The binder covers a mostly helical patch of the glycerol operon regulatory protein from Actinomycetota, where exposed leucine and valine side chains lie among charged residues. It is a 63-residue minibinder that meets this surface with two helices.

Target sequence: MARTGRPAVRQVESVQRAISVLDVLAEAGADLGTSEIARRTGVNVSTVSRLLATLVQGGLLQYVPATGRYRMGVRILQLASAARESLDLRDLARPHLEDLAAGTGETATLSMPGEHHVSTVDVVTSDASVRSVAAIGFTSAPHATAVGKVYLAWGGTRPDGDPVAFTEHTITDPALLEQELRRITEQGWAEAVREREPELSAIAVPVLDSAGRLAAVLGVQGPSTRFTSEAMRAAVRLLRERAGLIGSVV

Starting binder: MSREEAEEAFWRAWAVALREKYFSLKRRLEERGVSPERARRILREFLRREYGRFEELKERLFG

Co-folded model of the target and the binder:
């Protein structure tokens, strides 16, 4: 199948080659040796040997000593399960995002916690003509956004270094940030009024699984002039309701 | 009880009941050997119906 586009960022060749090895094994439906993998990928044997060793150490492949061949490792199943769960959650949450956007008149977001970042995976706006500052992707400064502060409050990793001050409202003092995160945990929601951008206000709530772990973050954001304190208070109630309904089944 | 408190109590009770129904159904599908793909479709349709019932009842109660 022909590809229709490429990212603007240069690809990492060793990663591309590792992906090719995985593809060759998936297509074969059988264990393969080093020489056959090299032939099918078009990568020289010494390079393939290093890739195979790395993939085995990472659990993505398994080495079979009796035959000297390789097959898919158990971690493939773990990664597939995680990916399927993420897609299922996005599909489950989508109608709630639509209701949140319609009910608030603002932009609703679904974000997923990672080991070191929180990232927005779905965005719904109430008006197609309104520019949204919410974007699919990683949150680089979690201390300055409502979504990021929920992530941090529920155990997310704090970035190294001093927090960047984006506005006069950004919380950069570690002690004040810790106070803010404790308040967020106690009340069950976070707000960020002009903390990341001068005219942006946001509200976020956690989606917790049955064990109390953070499965996702729901957010609503909009221009501070429209998304007033009164509107944000109403949004908290709707967000908590939707987060509770989503969390009950994850 | 304020209206806000009543609405919160309502969706919290609904969420508890939904959890019990959802995982009971999921367990039965697993015990019957339903494929993971078919189970996901059945569970998704169940949730769609339950969320529809939630909205209908919420509107009737709190209008």
């Amino acid at each position: 199948m022909a590809r229709t586009g490429r990212p603007a960022v240069r690809q990492v060749e060793s990663v591309q080659r590792a992906i090719s090895v995985l593809d060759v094994l998936a297509e074969a439906g059988a264990d393969l040796g080093t020489s056959e993998i090299a032939r099918r990928t078009g990568v020289n044997v010494s390079t393939v040997s290093r890739l195979l060793a790395t993939l085995v150490q990472g659990g993505l492949l398994q080495y079979v000593p009796a035959t000297g061949r390789y097959r898919m490792g158990v971690r493939i199943l773990q990664l597939a399960s995680a990916a399927r769960e993420s897609l299922d959650l996005r599909d489950l949450a989508r109608p709630h995002l639509e209701d949140l956007a319609a009910g608030t008149g603002e932009t609703a977001t679904l974000s997923m916690p990672g080991e070191h970042h929180v990232s927005t995976v779905d965005v719904v706006t109430s008006d197609a003509s309104v520019r949204s500052v919410a974007a699919i992707g990683f949150t680089s400064a979690p201390h300055a956004t409502a979504v990021g502060k929920v992530y941090l409050a529920w155990g997310g990793t704090r970035p190294d270094g001093d927090p960047v001050a984006f506005t006069e409202h950004t919380i950069t003092d570690p002690a004040l940030l810790e106070q803010e995160l404790r308040r967020i945990t106690e009340q069950g929601w976070a707000e960020a009024v002009r903390e990341r951008e001068p005219e942006l206000s946001a509200i976020a709530v956690p989606v917790l699984d049955s064990a109390g772990r953070l499965a996702a973050v729901l957010g609503v954001q909009g221009p501070s002039t429209r998304f007033t304190s009164e509107a944000m208070r109403a949004a908290v109630r709707l967000l908590r309701e939707r987060a509770g309904l989503i969390g009950s089944v994850v | 009880m304020s209206r806000e408190e009543a609405e919160e109590a309502f969706w919290r009770a609904w969420a508890v009941a939904l959890r019990e129904k959802y995982f009971s159904l999921k367990r039965r599908l697993e015990e019957r050997g339903v494929s993971p793909e078919r189970a996901r479709r059945i569970l998704r349709e169940f949730l769609r119906r339950e969320y529809g019932r939630f909205e209908e009842l919420k509107e009737r109660l709190f209008g």

All structures and binding outcomes here come from computation, with nothing measured at the bench. Each variant is made from the best design so far, the incumbent, and compared with it.

## Position 16

Problem: Binder V16, in helix 1, has no lasting target contact. Does V16->A weaken predicted binding?

Solution: No, it strengthens it, and this variant becomes the incumbent. A16 also stays clear of the target. Binder K58 no longer sits near the target's like-charged R242, which may help, but no direct contact explains the gain.

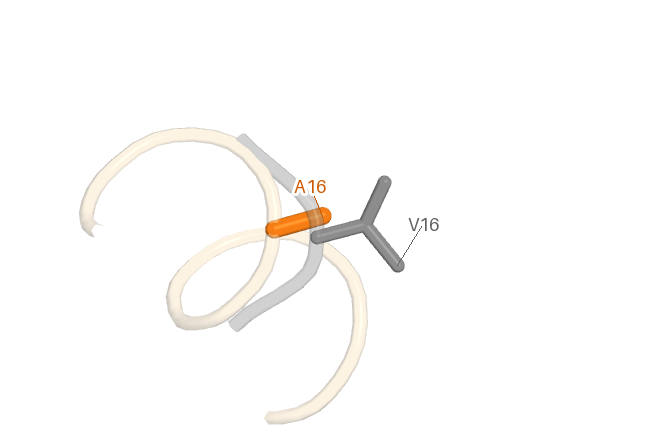
V16->A, with the old side chain gray and the new one orange; target residues, blue in close-ups, are too distant to appear here. Throughout, dashed lines are the polar contacts of just the one model drawn; the description keeps to bonds found in a majority of the models.

## Along helix 1

Problem: Binder R12 lies near target R240, A15 grazes target G244, L245 and S248, and Y22 and F23 rest on target V249. Is the R12->N/A15->T/Y22->E/F23->R variant expected to bind better or worse?

Solution: Far worse, with no reliable placement on the target. Putting charges where aromatic rings cover V249 is a plausible cause, though no change is tested alone.

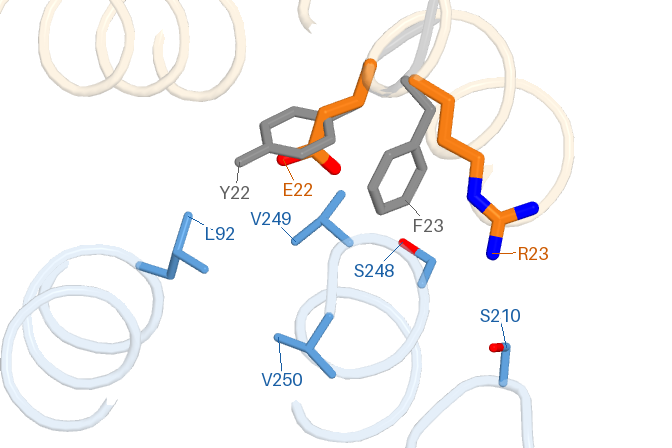
F23->R and Y22->E, overlaid on the incumbent's pose, with target L92, S210, S248, V249 and V250.

## Both helices

Problem: Binder R12 neighbors target R240, while S24 has no steady partner. On helix 2, Y51 packs against and hydrogen-bonds to target H96, and E55 pairs with target R242 near the acidic D99 and E241. Does R12->K/S24->A/Y51->L/E55->K favor or disfavor modeled binding?

Solution: It strongly disfavors it, leaving no credible bound arrangement. Losing either helix 2 interaction could contribute.

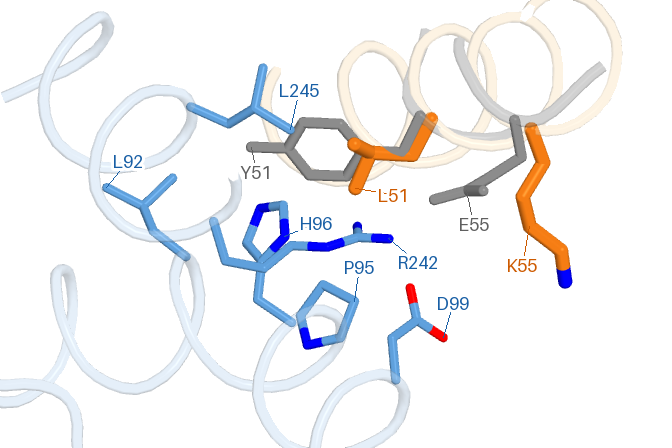
Y51->L and E55->K, overlaid on the incumbent's pose, with target residues including H96, D99 and R242.

## Position 55

Problem: Binder E55 forms a salt bridge with target R242. Is predicted binding worse or better with E55->K alone?

Solution: Much worse, and the binder's position becomes uncertain. In this incumbent, the charge reversal is enough to do the damage, perhaps because the bridge is lost without a replacement.

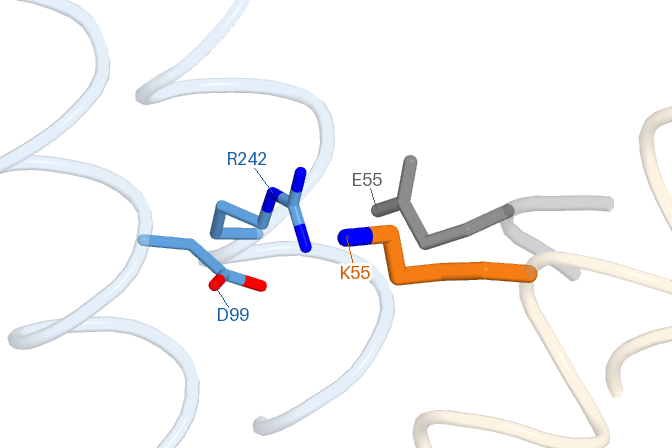
E55->K beside target D99 and R242.

## Around the periphery

Problem: Binder W14, in helix 1, just brushes target L245. R38, L57 and E59, in helix 2, make no regular target contact. Does W14->Y/R38->E/L57->E/E59->R help or hurt?

Solution: It helps predicted binding, and all four changes carry forward. Y14 still only brushes L245 and the others stay off the target, so the contacts offer no explanation. The new charges might stabilize the binder's own helix.

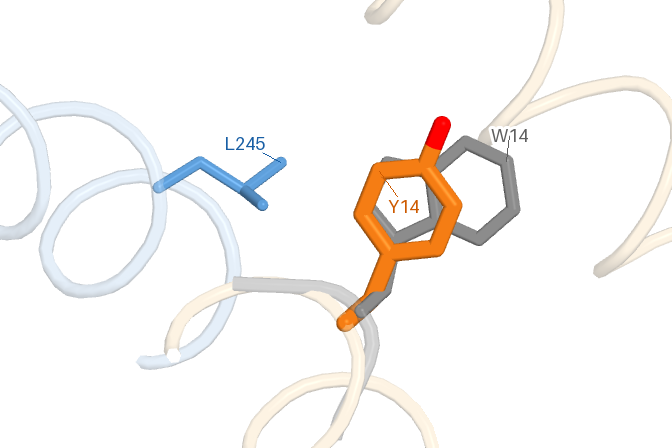
W14->Y beside target L245.

## Position 54

Problem: Binder F54, in helix 2, lies against target E241 and L245. Does F54->Y make a weaker binder in the prediction?

Solution: No, it is about the same, and the incumbent keeps F54. Tyrosine preserves the packing and adds a hydrogen bond to E241. Binder Y51 gains contact with target L92, while binder K58 stops packing against E241, so gains and losses may cancel.

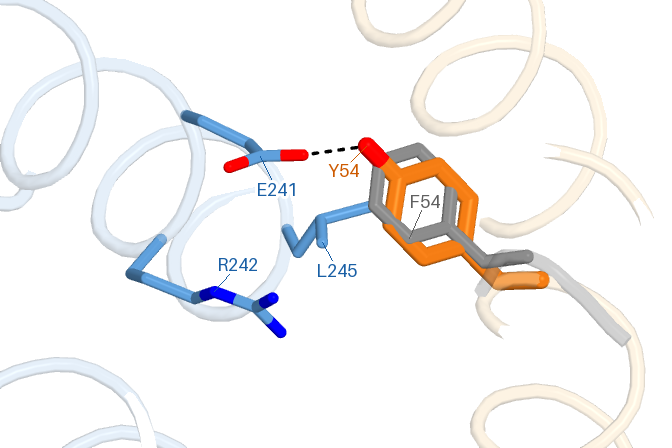
F54->Y with target E241, R242 and L245.

## Position 8

Problem: Binder E8, in helix 1, makes a salt bridge to target R240. Should we expect E8->R to bind better or worse than the incumbent?

Solution: Far worse; no dependable complex emerges. The change probably turns attraction into repulsion, in a spot where binder R12 already brings positive charge close to R240.

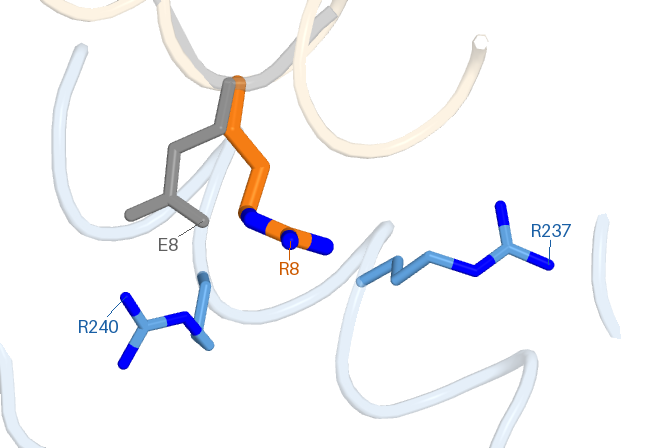
E8->R, overlaid on the incumbent's pose, with target R237 and R240.

## Position 11

Problem: Binder W11, in helix 1, lies across target R240, E241 and G244. Does W11->R favor binding or disfavor it?

Solution: It heavily disfavors computed binding, and the binder finds no clear seat. Glycine has no side chain, so G244 likely leaves room for a broad, flat ring, a space that flexible, charged arginine fills poorly.

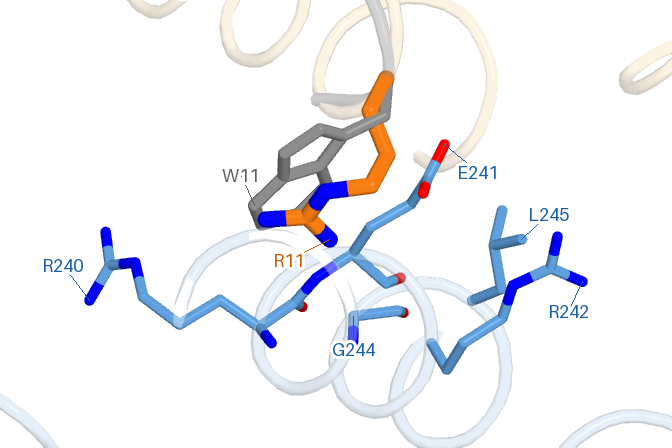
W11->R, overlaid on the incumbent's pose, with target residues including R240, E241 and G244.

## Position 55 again

Problem: Binder E55 still bridges to target R242 and sits near target D99. Is modeled binding worse or better with E55->K in the present incumbent?

Solution: Better, and K55 is kept. It forms a salt bridge with D99, turning a like-charge neighbor into a partner. Only W14->Y/R38->E/L57->E/E59->R separates this variant from the earlier lysine variant that fared so badly. Something in that set may help helix 2 present lysine to D99.

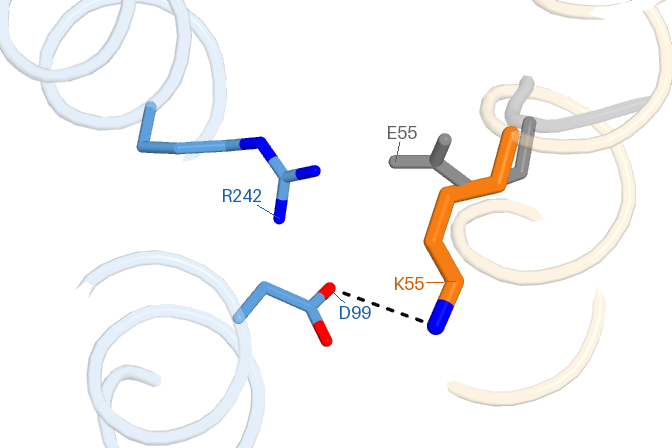
E55->K with target D99 and R242.

## Across the binding face

Problem: Binder E8 pairs with target R240, and W11 covers target R240, E241 and G244. Binder L47 meets target V249, and F54 meets target E241 and L245. Does E8->Y/W11->N/L47->I/F54->H help or hurt?

Solution: It hurts predicted binding badly, and the binder shifts. Y8 has no steady partner, N11 moves onto target L245, I47 moves to target D91 and L92, and H54 only skims L245. These contacts apparently cannot replace the salt bridge and aromatic packing, though the blame cannot be divided.

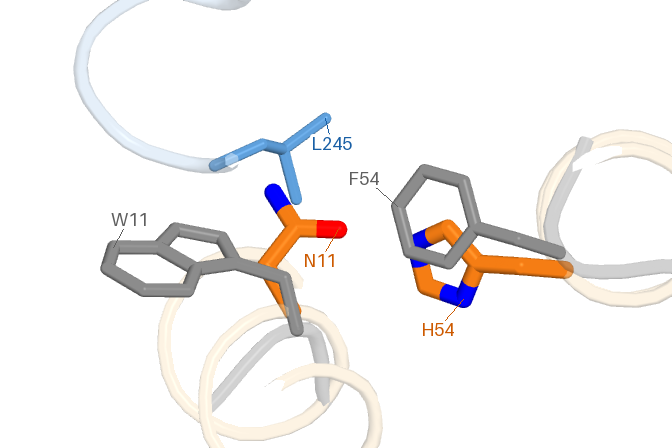
W11->N and F54->H near target L245, with the incumbent overlaid on the variant's pose.

## Position 14

Problem: Binder Y14 lightly touches target L245. Does restoring tryptophan with Y14->W weaken computed binding?

Solution: No, it is essentially unchanged, and Y14 stays. Tryptophan makes the same glancing contact, suggesting that either ring serves.

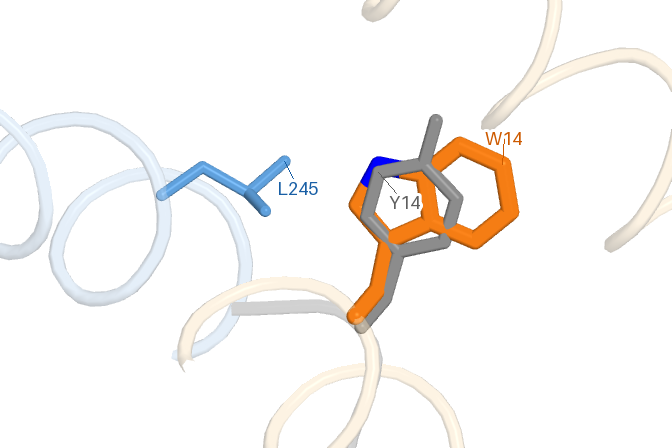
Y14->W beside target L245.

## Position 38

Problem: Binder E38 has no persistent target contact. Is the E38->R variant predicted to bind better or worse?

Solution: Neither; it is about level, and E38 remains. Arginine finds no partner either. Since positions 14 and 38 each revert harmlessly, L57->E or E59->R may account for the earlier joint gain, but neither is isolated.

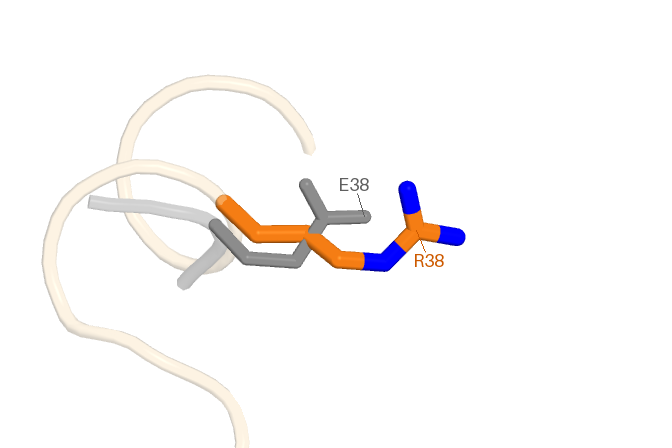
E38->R, with no target residue near enough to draw.

## Position 4

Problem: Binder E4, early in helix 1, leans on target R237. Does E4->Y favor or disfavor predicted binding?

Solution: Neither, it seems, so E4 stays. Tyrosine also leans on R237, and binder A15 gains packing against target L245. The acidic charge appears dispensable here.

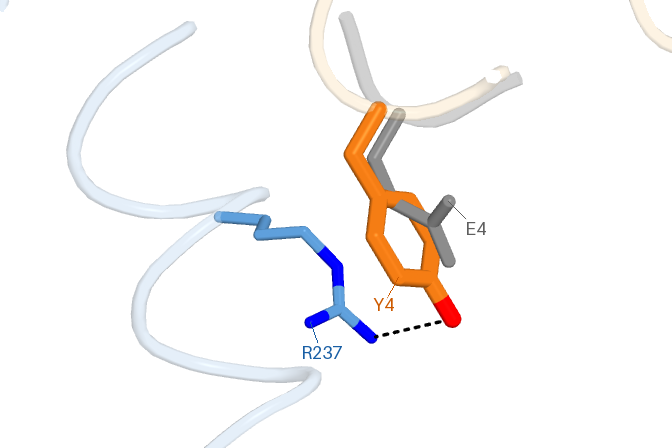
E4->Y beside target R237.

## Position 19

Problem: Binder R19, in helix 1, rests against target S248 and hydrogen-bonds to S210 in a target loop. Is expected binding worse or better with R19->M?

Solution: Far worse, without a trustworthy placement. Methionine is long, but its side chain cannot donate hydrogen bonds, which suggests that arginine's polar tip matters beside these serines.

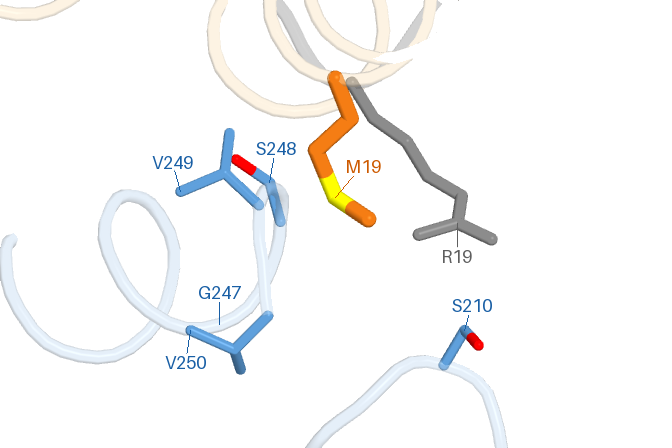
R19->M, overlaid on the incumbent's pose, with target residues including S210 and S248.

## Hydrophobic side chains

Problem: Binder W11 spans target R240, E241 and G244, binder L18 and F23 touch target V249, and binder Y51 contacts target L92 and H96. Does W11->R/L18->N/F23->R/Y51->F help or hurt?

Solution: It hurts modeled binding severely, giving no convincing complex. W11->R was damaging alone in an earlier incumbent and may suffice here. Polar groups around V249 could add to the cost.

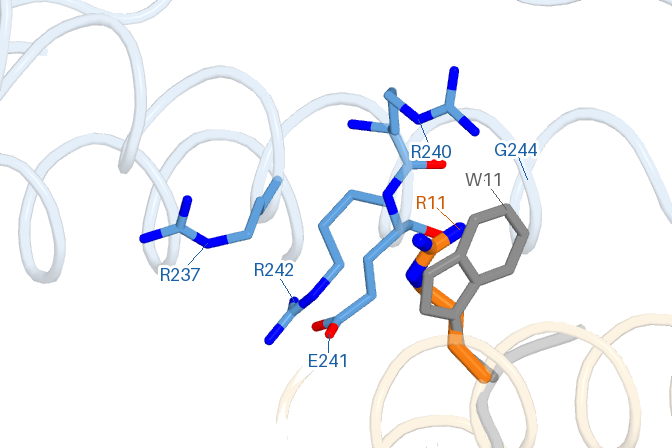
W11->R, overlaid on the incumbent's pose, with target R237, R240, E241, R242 and G244.

## Charges and rings

Problem: Binder E8 bridges to target R240, with binder R12 nearby. F23 covers target V249, and F54 lies on target E241 and L245. Does E8->M/R12->H/F23->L/F54->Y weaken predicted binding?

Solution: Yes, greatly, and the binder changes position. M8 and H12 lack steady contacts, L23 grazes target S86 and L87, and Y54 retains only L245. Binder W11 also leaves R240. F54->Y alone was neutral earlier, so lost contacts with R240 and V249 are likelier causes.

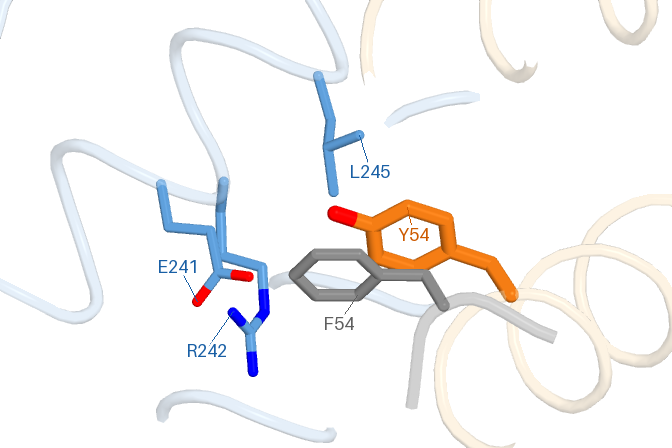
F54->Y beside target E241, R242 and L245.

## What the target wants

The best design carries W14->Y/V16->A/R38->E/E55->K/L57->E/E59->R and is predicted to bind far better than the start, with a confidently modeled interface.

Final binder: MSREEAEEAFWRAYAAALREKYFSLKRRLEERGVSPEEARRILREFLRREYGRFKEEKRRLFG

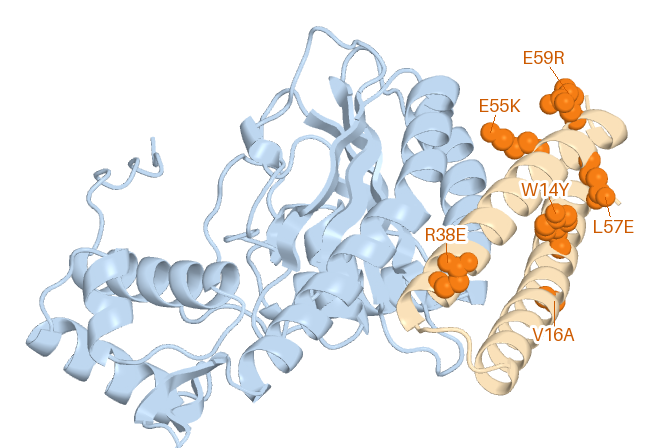
The final complex, with the target pale blue, the binder pale orange and side chains that differ from the start as orange spheres.

On binder helix 1, the predictions favor an acid at position 8 for target R240, tryptophan at 11 over target G244, and arginine at 19 for target S210 and S248. They also seem to favor hydrophobic side chains at binder positions 18, 22, 23 and 47 around target V249, although that evidence comes from combined changes.

On binder helix 2, the favored design sets Y51 against target L92 and H96, an aromatic ring at 54 against target E241 and L245, and K58 beside E241. Lysine at 55 suits target D99, but only with the peripheral changes as a background.

Binder positions 4, 14 and 38 tolerate the alternatives tried. The predictions argue against reversing the charge at 8, putting arginine at 11, removing the polar tip at 19, or surrounding target V249 with charges.